The target is a restriction endonuclease domain-containing protein from Saprospirales.

Target sequence: MIAEIEMGHLATIRHQRAIKNIVFGLERLFQNGQIQLEPLPETDIDPGNSESKCPDVILQDNQKSTVPVIIEIATNRGAKTDFSKMRRLIDDTEYGIVEGFVLNFETGAWLKYSKELGIVEENPAWSDVLGLNLSEFIS

Starting antibody Fv, numbered sequentially along each chain (H: marks heavy, L: light, and unprefixed residues are the target's): VH: EVKLQESGPSLVKPSQTLSLTCSVTGDSVKKKSWSWIRQFPGNRLEYMGFVNYNGNTNYNPSLKSRISITRDTSKNQYYLDLNSVTTEDTAVYYCANGQLYYWGQGTTVTVSS VL: DIELTQSPATLSVTPGNSVSISCRASQSLAYGGGLNFLFWYQQKSHESPRLLIKYASKSVSGIPSRFSGSGSGTDFTLSINSVETEDLAVYFCQQQYNPPFTFGGGTKLEIK

None of these binders has been made or tested; every structure and binding effect is a computed prediction.

Does arginine in place of L:Tyr97 improve binding to the target?

Prediction: No; binding is neither better nor worse. This CDR-L3 position hydrogen-bonds to Arg28 and Asn32 through its backbone, which arginine preserves. The new side chain also lies against Arg28, bringing like charges together without an evident net penalty. The starting design remains the running best.

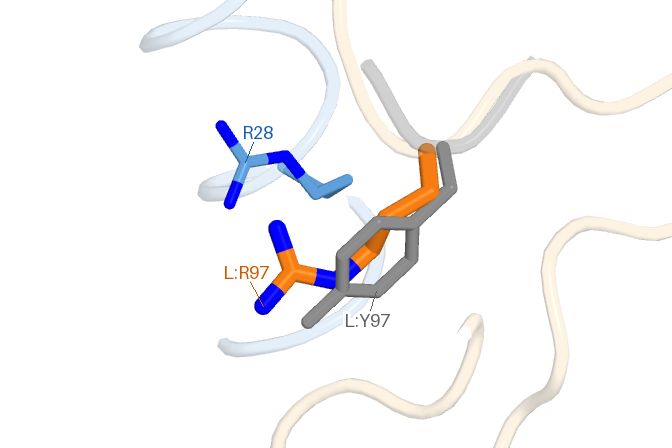
Arginine in place of L:Tyr97 beside Arg28, with the old side chain gray, the new one orange and the target blue. Here and below, any dashes link polar atoms that lie close in one sampled model; the discussion ignores those that don't recur across predictions.

Is the interaction likely to be reinforced by proline in place of H:Asn52, serine in place of H:Gly98 and lysine in place of H:Tyr101?

Prediction: No, likely badly undermined. The variant cannot be placed reliably on the target. Previously, H:Asn52 hydrogen-bonded to the Gly33 backbone and touched Gln36, H:Gly98 grazed Gln34, and H:Tyr101 hydrogen-bonded to Glu136. Proline cannot reproduce asparagine's side-chain bond, but any of the edits could be responsible.

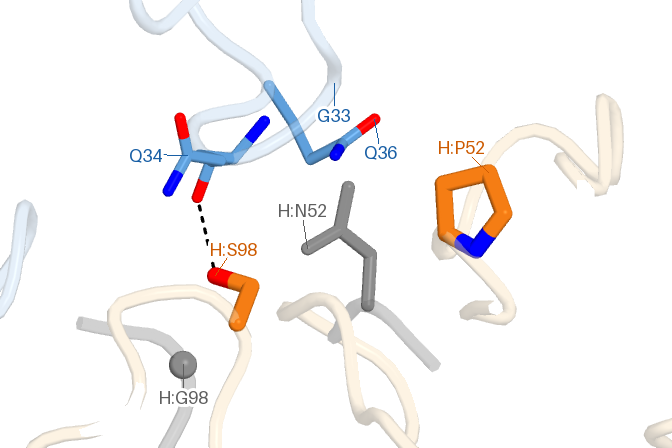
Proline in place of H:Asn52 and serine in place of H:Gly98, with Gly33, Gln34 and Gln36.

Is isoleucine in place of L:Phe101 an upgrade over the running best for binding?

Prediction: No, it's a large downgrade. The phenylalanine in CDR-L3 rests against Asn32 and Gln34, and with isoleucine no dependable binding arrangement emerges. Both are hydrophobic, so the ring's flat shape and reach probably matter.

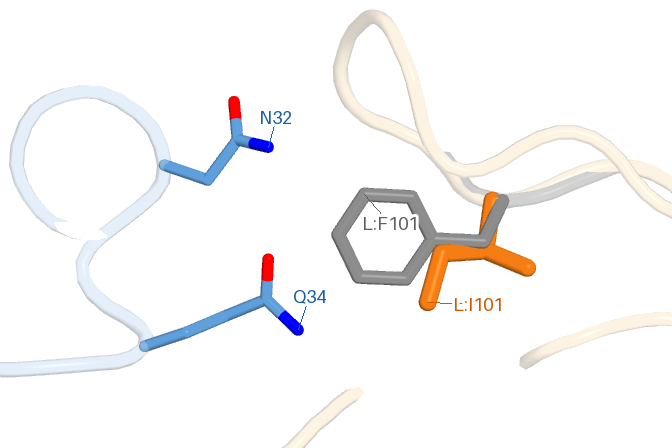
Isoleucine in place of L:Phe101, overlaid on the earlier pose beside Asn32 and Gln34.

Do proline in place of H:Ser33, arginine in place of H:Tyr53 and arginine in place of L:Gly33 make a stronger binder, a weaker binder or no change?

Prediction: Weaker binder. H:Arg53 trades the tyrosine's contact with Gln36 for a hydrogen bond to the Val129 backbone. H:Pro33 loses serine's light touch on Gln34, and L:Arg33, like the glycine, finds no lasting partner. H:Lys32 also leaves Gly131, and L:Tyr31 leaves Glu27. The new bond seemingly cannot cover these losses.

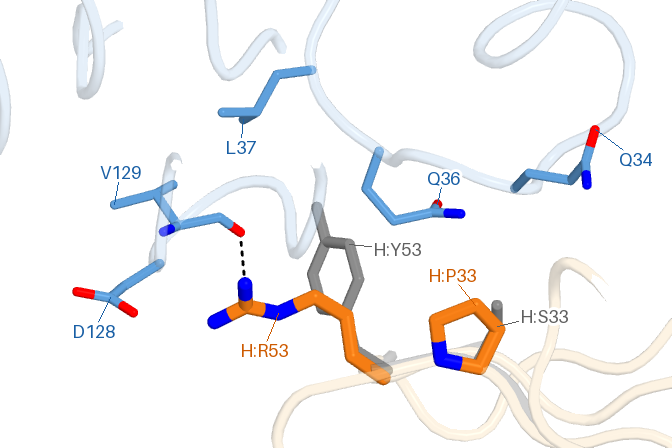
Arginine in place of H:Tyr53 and proline in place of H:Ser33, with Gln34, Gln36 and Val129.

Does a variant with alanine in place of H:Gly98, arginine in place of L:Gly33 and tyrosine in place of L:Phe101 bind better?

Prediction: No, a major regression. Its position on the target becomes uncertain. H:Gly98 and L:Phe101 both border Gln34, so an added methyl or hydroxyl might crowd that spot. With L:Arg33 also present, the cause cannot be isolated.

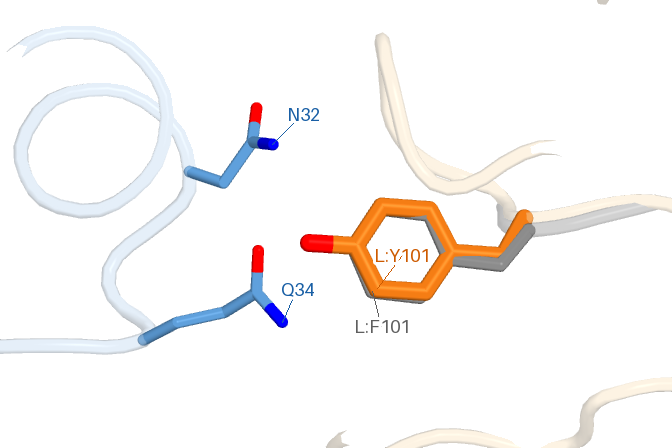
Tyrosine in place of L:Phe101, overlaid on the earlier pose beside Asn32 and Gln34.

Is arginine in place of L:Lys54 likely to reinforce the interaction?

Prediction: No, likely undermined. This framework lysine forms a salt bridge with Glu136. Arginine still touches the glutamate but loses the bridge, although H:Tyr53 gains a hydrogen bond to the Leu37 backbone. The charge is unchanged, which suggests that lysine's geometry fits better.

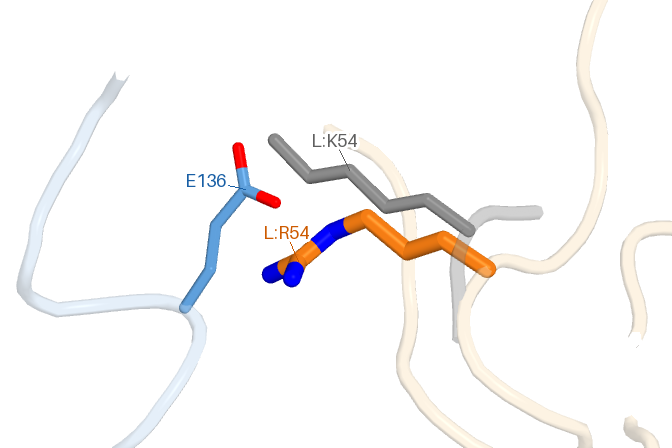
Arginine in place of L:Lys54, with Glu136.

Is tryptophan in place of L:Lys58 an upgrade for binding?

Prediction: No, it's a steep downgrade. The CDR-L2 lysine lies along Glu136 and hydrogen-bonds to the Ile138 backbone, whereas the tryptophan variant has no trustworthy bound structure. A bulky, neutral ring is probably a poor substitute for a flexible, positive chain beside this acidic residue.

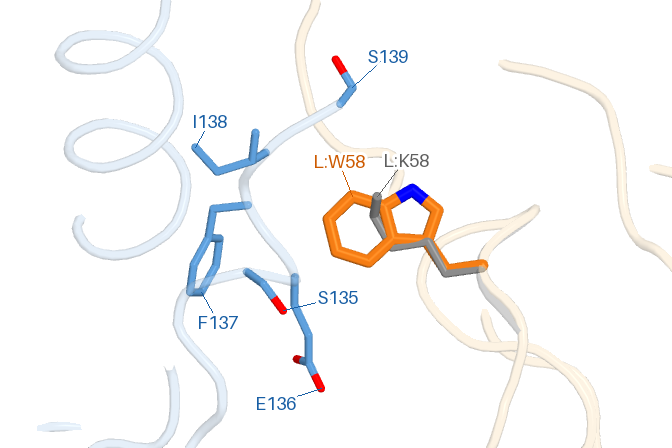
Tryptophan in place of L:Lys58, overlaid on the earlier pose near Glu136, Phe137 and Ile138.

Sort serine in place of L:Asn98 into one of three bins: stronger binder, weaker binder or no change.

Prediction: Stronger binder. The asparagine in CDR-L3 hydrogen-bonded to Arg28, while serine only brushes Asn32. Elsewhere, H:Asn56 gains a hydrogen bond to Gln36. The smaller residue may let the antibody settle differently, though the local contacts do not explain the gain. This variant becomes the running best.

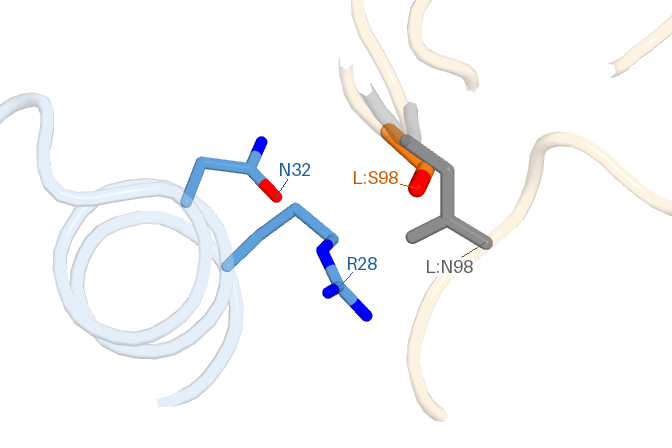
Serine in place of L:Asn98, with Arg28 and Asn32.

Does arginine in place of L:Tyr31 represent an improvement in binding?

Prediction: No, a severe regression. The CDR-L1 tyrosine lies across Phe24, Glu27 and Arg28 on a target helix, and the arginine variant has no clear docking position. Arginine could in principle pair with Glu27, but losing the ring and putting positive charge near Arg28 probably matter more.

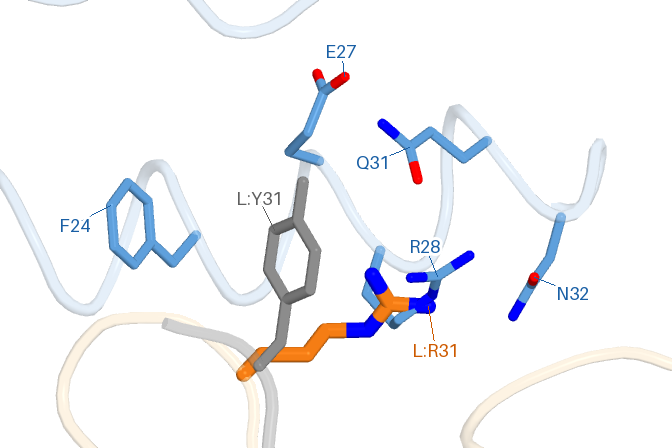
Arginine in place of L:Tyr31, overlaid on the earlier pose near Phe24, Glu27 and Arg28.

Is the interaction likely to be reinforced by leucine in place of H:Gln99?

Prediction: Yes, likely reinforced. This CDR-H3 position gives up a hydrogen bond to Glu136 and instead nestles against Leu29, Gln34 and Leu132. Covering those leucines with a hydrophobic side chain plausibly drives the gain.

Other contacts shift too. H:Lys32 leaves Gly131 and bonds to the Asp128 backbone, and L:Gln96 bonds to Gln34, while H:Phe50 loses touch with Gln34 and H:Asn52 loses its bond to Gly33. The leucine joins L:Ser98 in the running best.

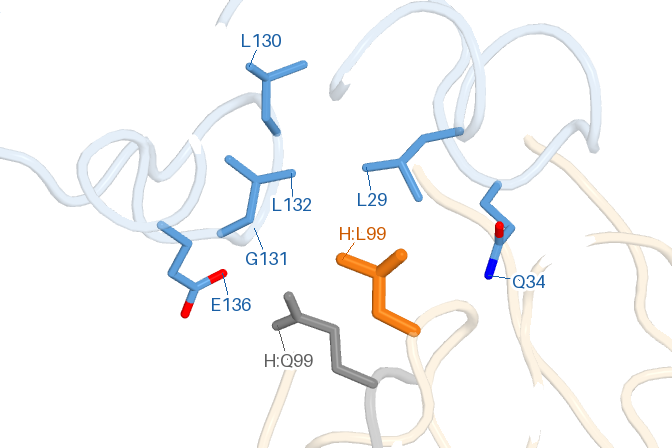
Leucine in place of H:Gln99, with Leu29, Gln34, Leu132 and Glu136.

Are tryptophan in place of H:Lys32, lysine in place of H:Asn54 and phenylalanine in place of L:Tyr55 together an upgrade?

Prediction: No, they're a downgrade. H:Trp32 covers Leu130 and Gly131 but gives up the bond to the Asp128 backbone. H:Lys54 meets Gln36 and forms a salt bridge with Asp61, where asparagine only skimmed Gln63. L:Phe55 stays against Glu136. Despite further new contacts from CDR-H2, H:Ser33, H:Leu99 and L:Gln96 all lose their hold on Gln34, which may outweigh the gains.

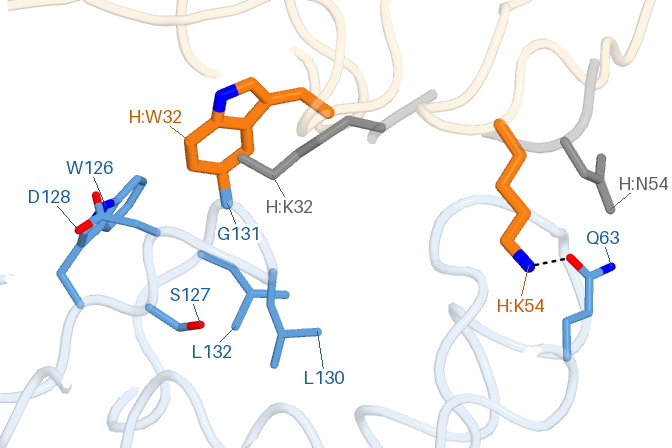
Tryptophan in place of H:Lys32 and lysine in place of H:Asn54, with Gln63, Asp128, Leu130 and Gly131.

Which bin does lysine in place of L:Tyr31 belong in: stronger, weaker or no change?

Prediction: Much weaker binder. As with arginine, no credible complex emerges once the tyrosine is gone from Phe24, Glu27 and Arg28. Both positive replacements fare poorly on their own, suggesting that this surface prefers a neutral ring.

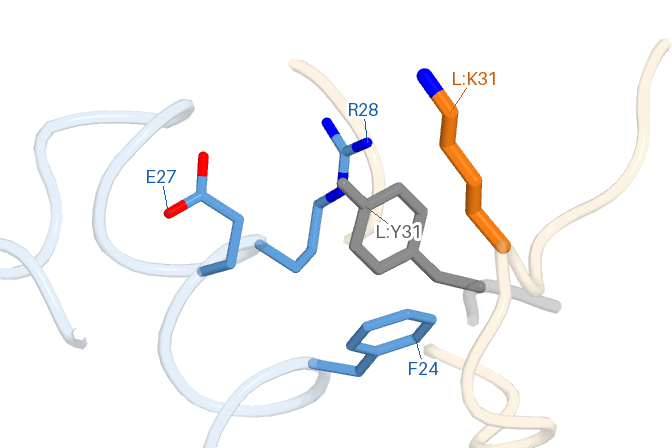
Lysine in place of L:Tyr31, with Phe24, Glu27 and Arg28.

Does tyrosine in place of L:Pro99 improve binding?

Prediction: No, a regression. Proline sits against Asn32, which the larger tyrosine hardly reaches, and H:Ser33 loses its hydrogen bond to the Gln34 backbone. Proline's constrained backbone may help hold CDR-L3 in a suitable shape.

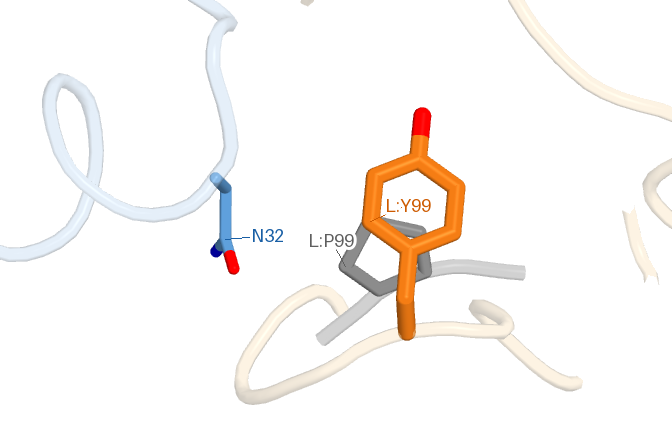
Tyrosine in place of L:Pro99, with Asn32.

Is glycine in place of L:Gln96 likely to reinforce the interaction?

Prediction: No, likely left as is. Glycine loses the side-chain hydrogen bond to Gln34 but keeps the backbone bond to Asn32, so the side chain appears to contribute little. The running best keeps its glutamine.

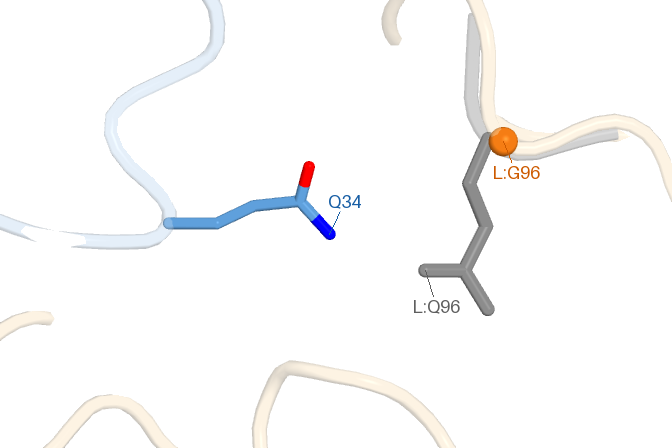
Glycine in place of L:Gln96, with Gln34.

Is the combination of arginine in place of H:Phe50, tryptophan in place of H:Tyr101 and arginine in place of L:Tyr31 an upgrade?

Prediction: No, it's a large downgrade. The modelling cannot settle on a bound arrangement. H:Phe50 had rested on Gly33, while H:Tyr101 touched Leu132 and hydrogen-bonded to Glu136. Since L:Arg31 was already very damaging alone, this says little about the heavy-chain edits.

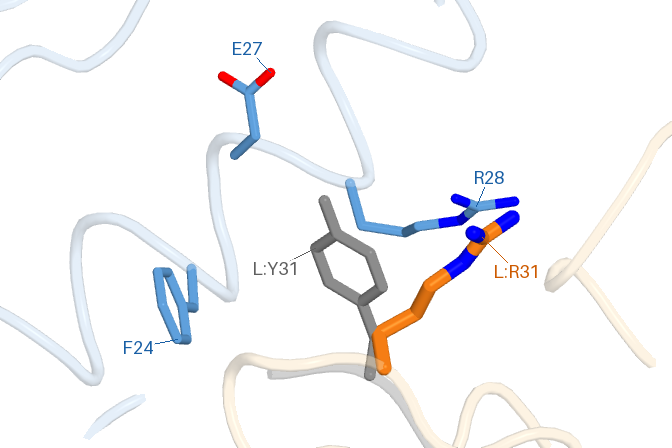
Arginine in place of L:Tyr31, overlaid on the earlier pose beside Phe24, Glu27 and Arg28.

Do arginine in place of H:Lys32, aspartate in place of H:Tyr101 and leucine in place of L:Tyr97 make a stronger binder, a weaker binder or no change?

Prediction: Stronger binder. In CDR-H1, H:Arg32 gives up lysine's contact with Leu130 but hydrogen-bonds to the backbone of Val129 as well as Asp128, a job suited to its broad guanidinium group. H:Asp101 drops tyrosine's contacts with Leu132 and Glu136 and makes no lasting ones. L:Leu97 retains the backbone bonds to Arg28 and Asn32 and still leans on Arg28.

Elsewhere, H:Tyr53 reaches Gly33 and bonds to the Ile35 backbone, L:Ser98 bonds to Arg28, and L:Gln96 releases Gln34. No single edit can take the credit, and all are carried forward.

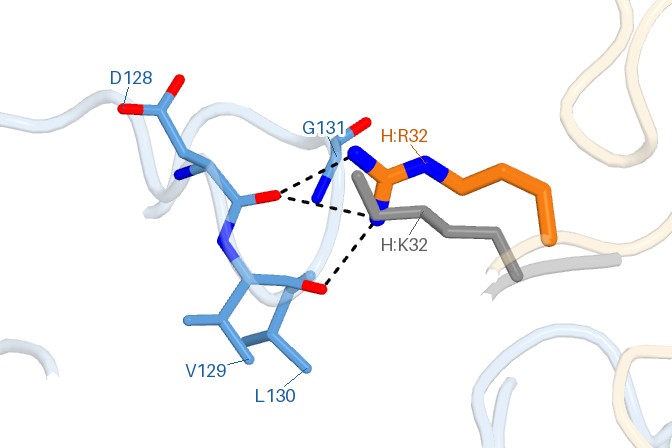
Arginine in place of H:Lys32, with Asp128, Val129, Leu130 and Gly131.

That variant is the overall best, carrying H:Arg32, H:Leu99, H:Asp101, L:Leu97 and L:Ser98. Its interface is modelled with confidence, and its predicted binding is far better than the starting design's.

Final sequence: VH: EVKLQESGPSLVKPSQTLSLTCSVTGDSVKKRSWSWIRQFPGNRLEYMGFVNYNGNTNYNPSLKSRISITRDTSKNQYYLDLNSVTTEDTAVYYCANGLLDYWGQGTTVTVSS VL: DIELTQSPATLSVTPGNSVSISCRASQSLAYGGGLNFLFWYQQKSHESPRLLIKYASKSVSGIPSRFSGSGSGTDFTLSINSVETEDLAVYFCQQQLSPPFTFGGGTKLEIK

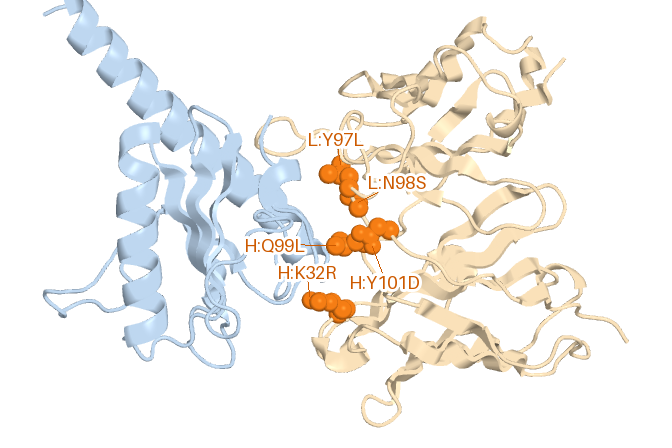
The final complex, with the target pale blue, the binder pale orange and the changed side chains as orange spheres.

For this target, the predictions favor aromatic rings at L:Tyr31, over Phe24 and Arg28, and at L:Phe101, against Asn32 and Gln34. They favor a hydrophobic side chain at H:Leu99, reaching Leu29 and Leu132, and lysines at L:Lys54 and L:Lys58, near Glu136 and Ile138. CDR-L3 does best with the small L:Ser98 and the rigid L:Pro99, while L:96 and L:97 bond through their backbones and tolerate different side chains. H:Arg32 and H:Tyr53 supply hydrogen bonds to the target's loop backbones, though neither was examined alone.

The predictions argue against positive charge at L:31, isoleucine at L:101, arginine at L:54, and bulky rings at L:58 or L:99. They also caution against chasing polar contacts for their own sake: both single edits expected to strengthen binding gave up a hydrogen bond at the edited position.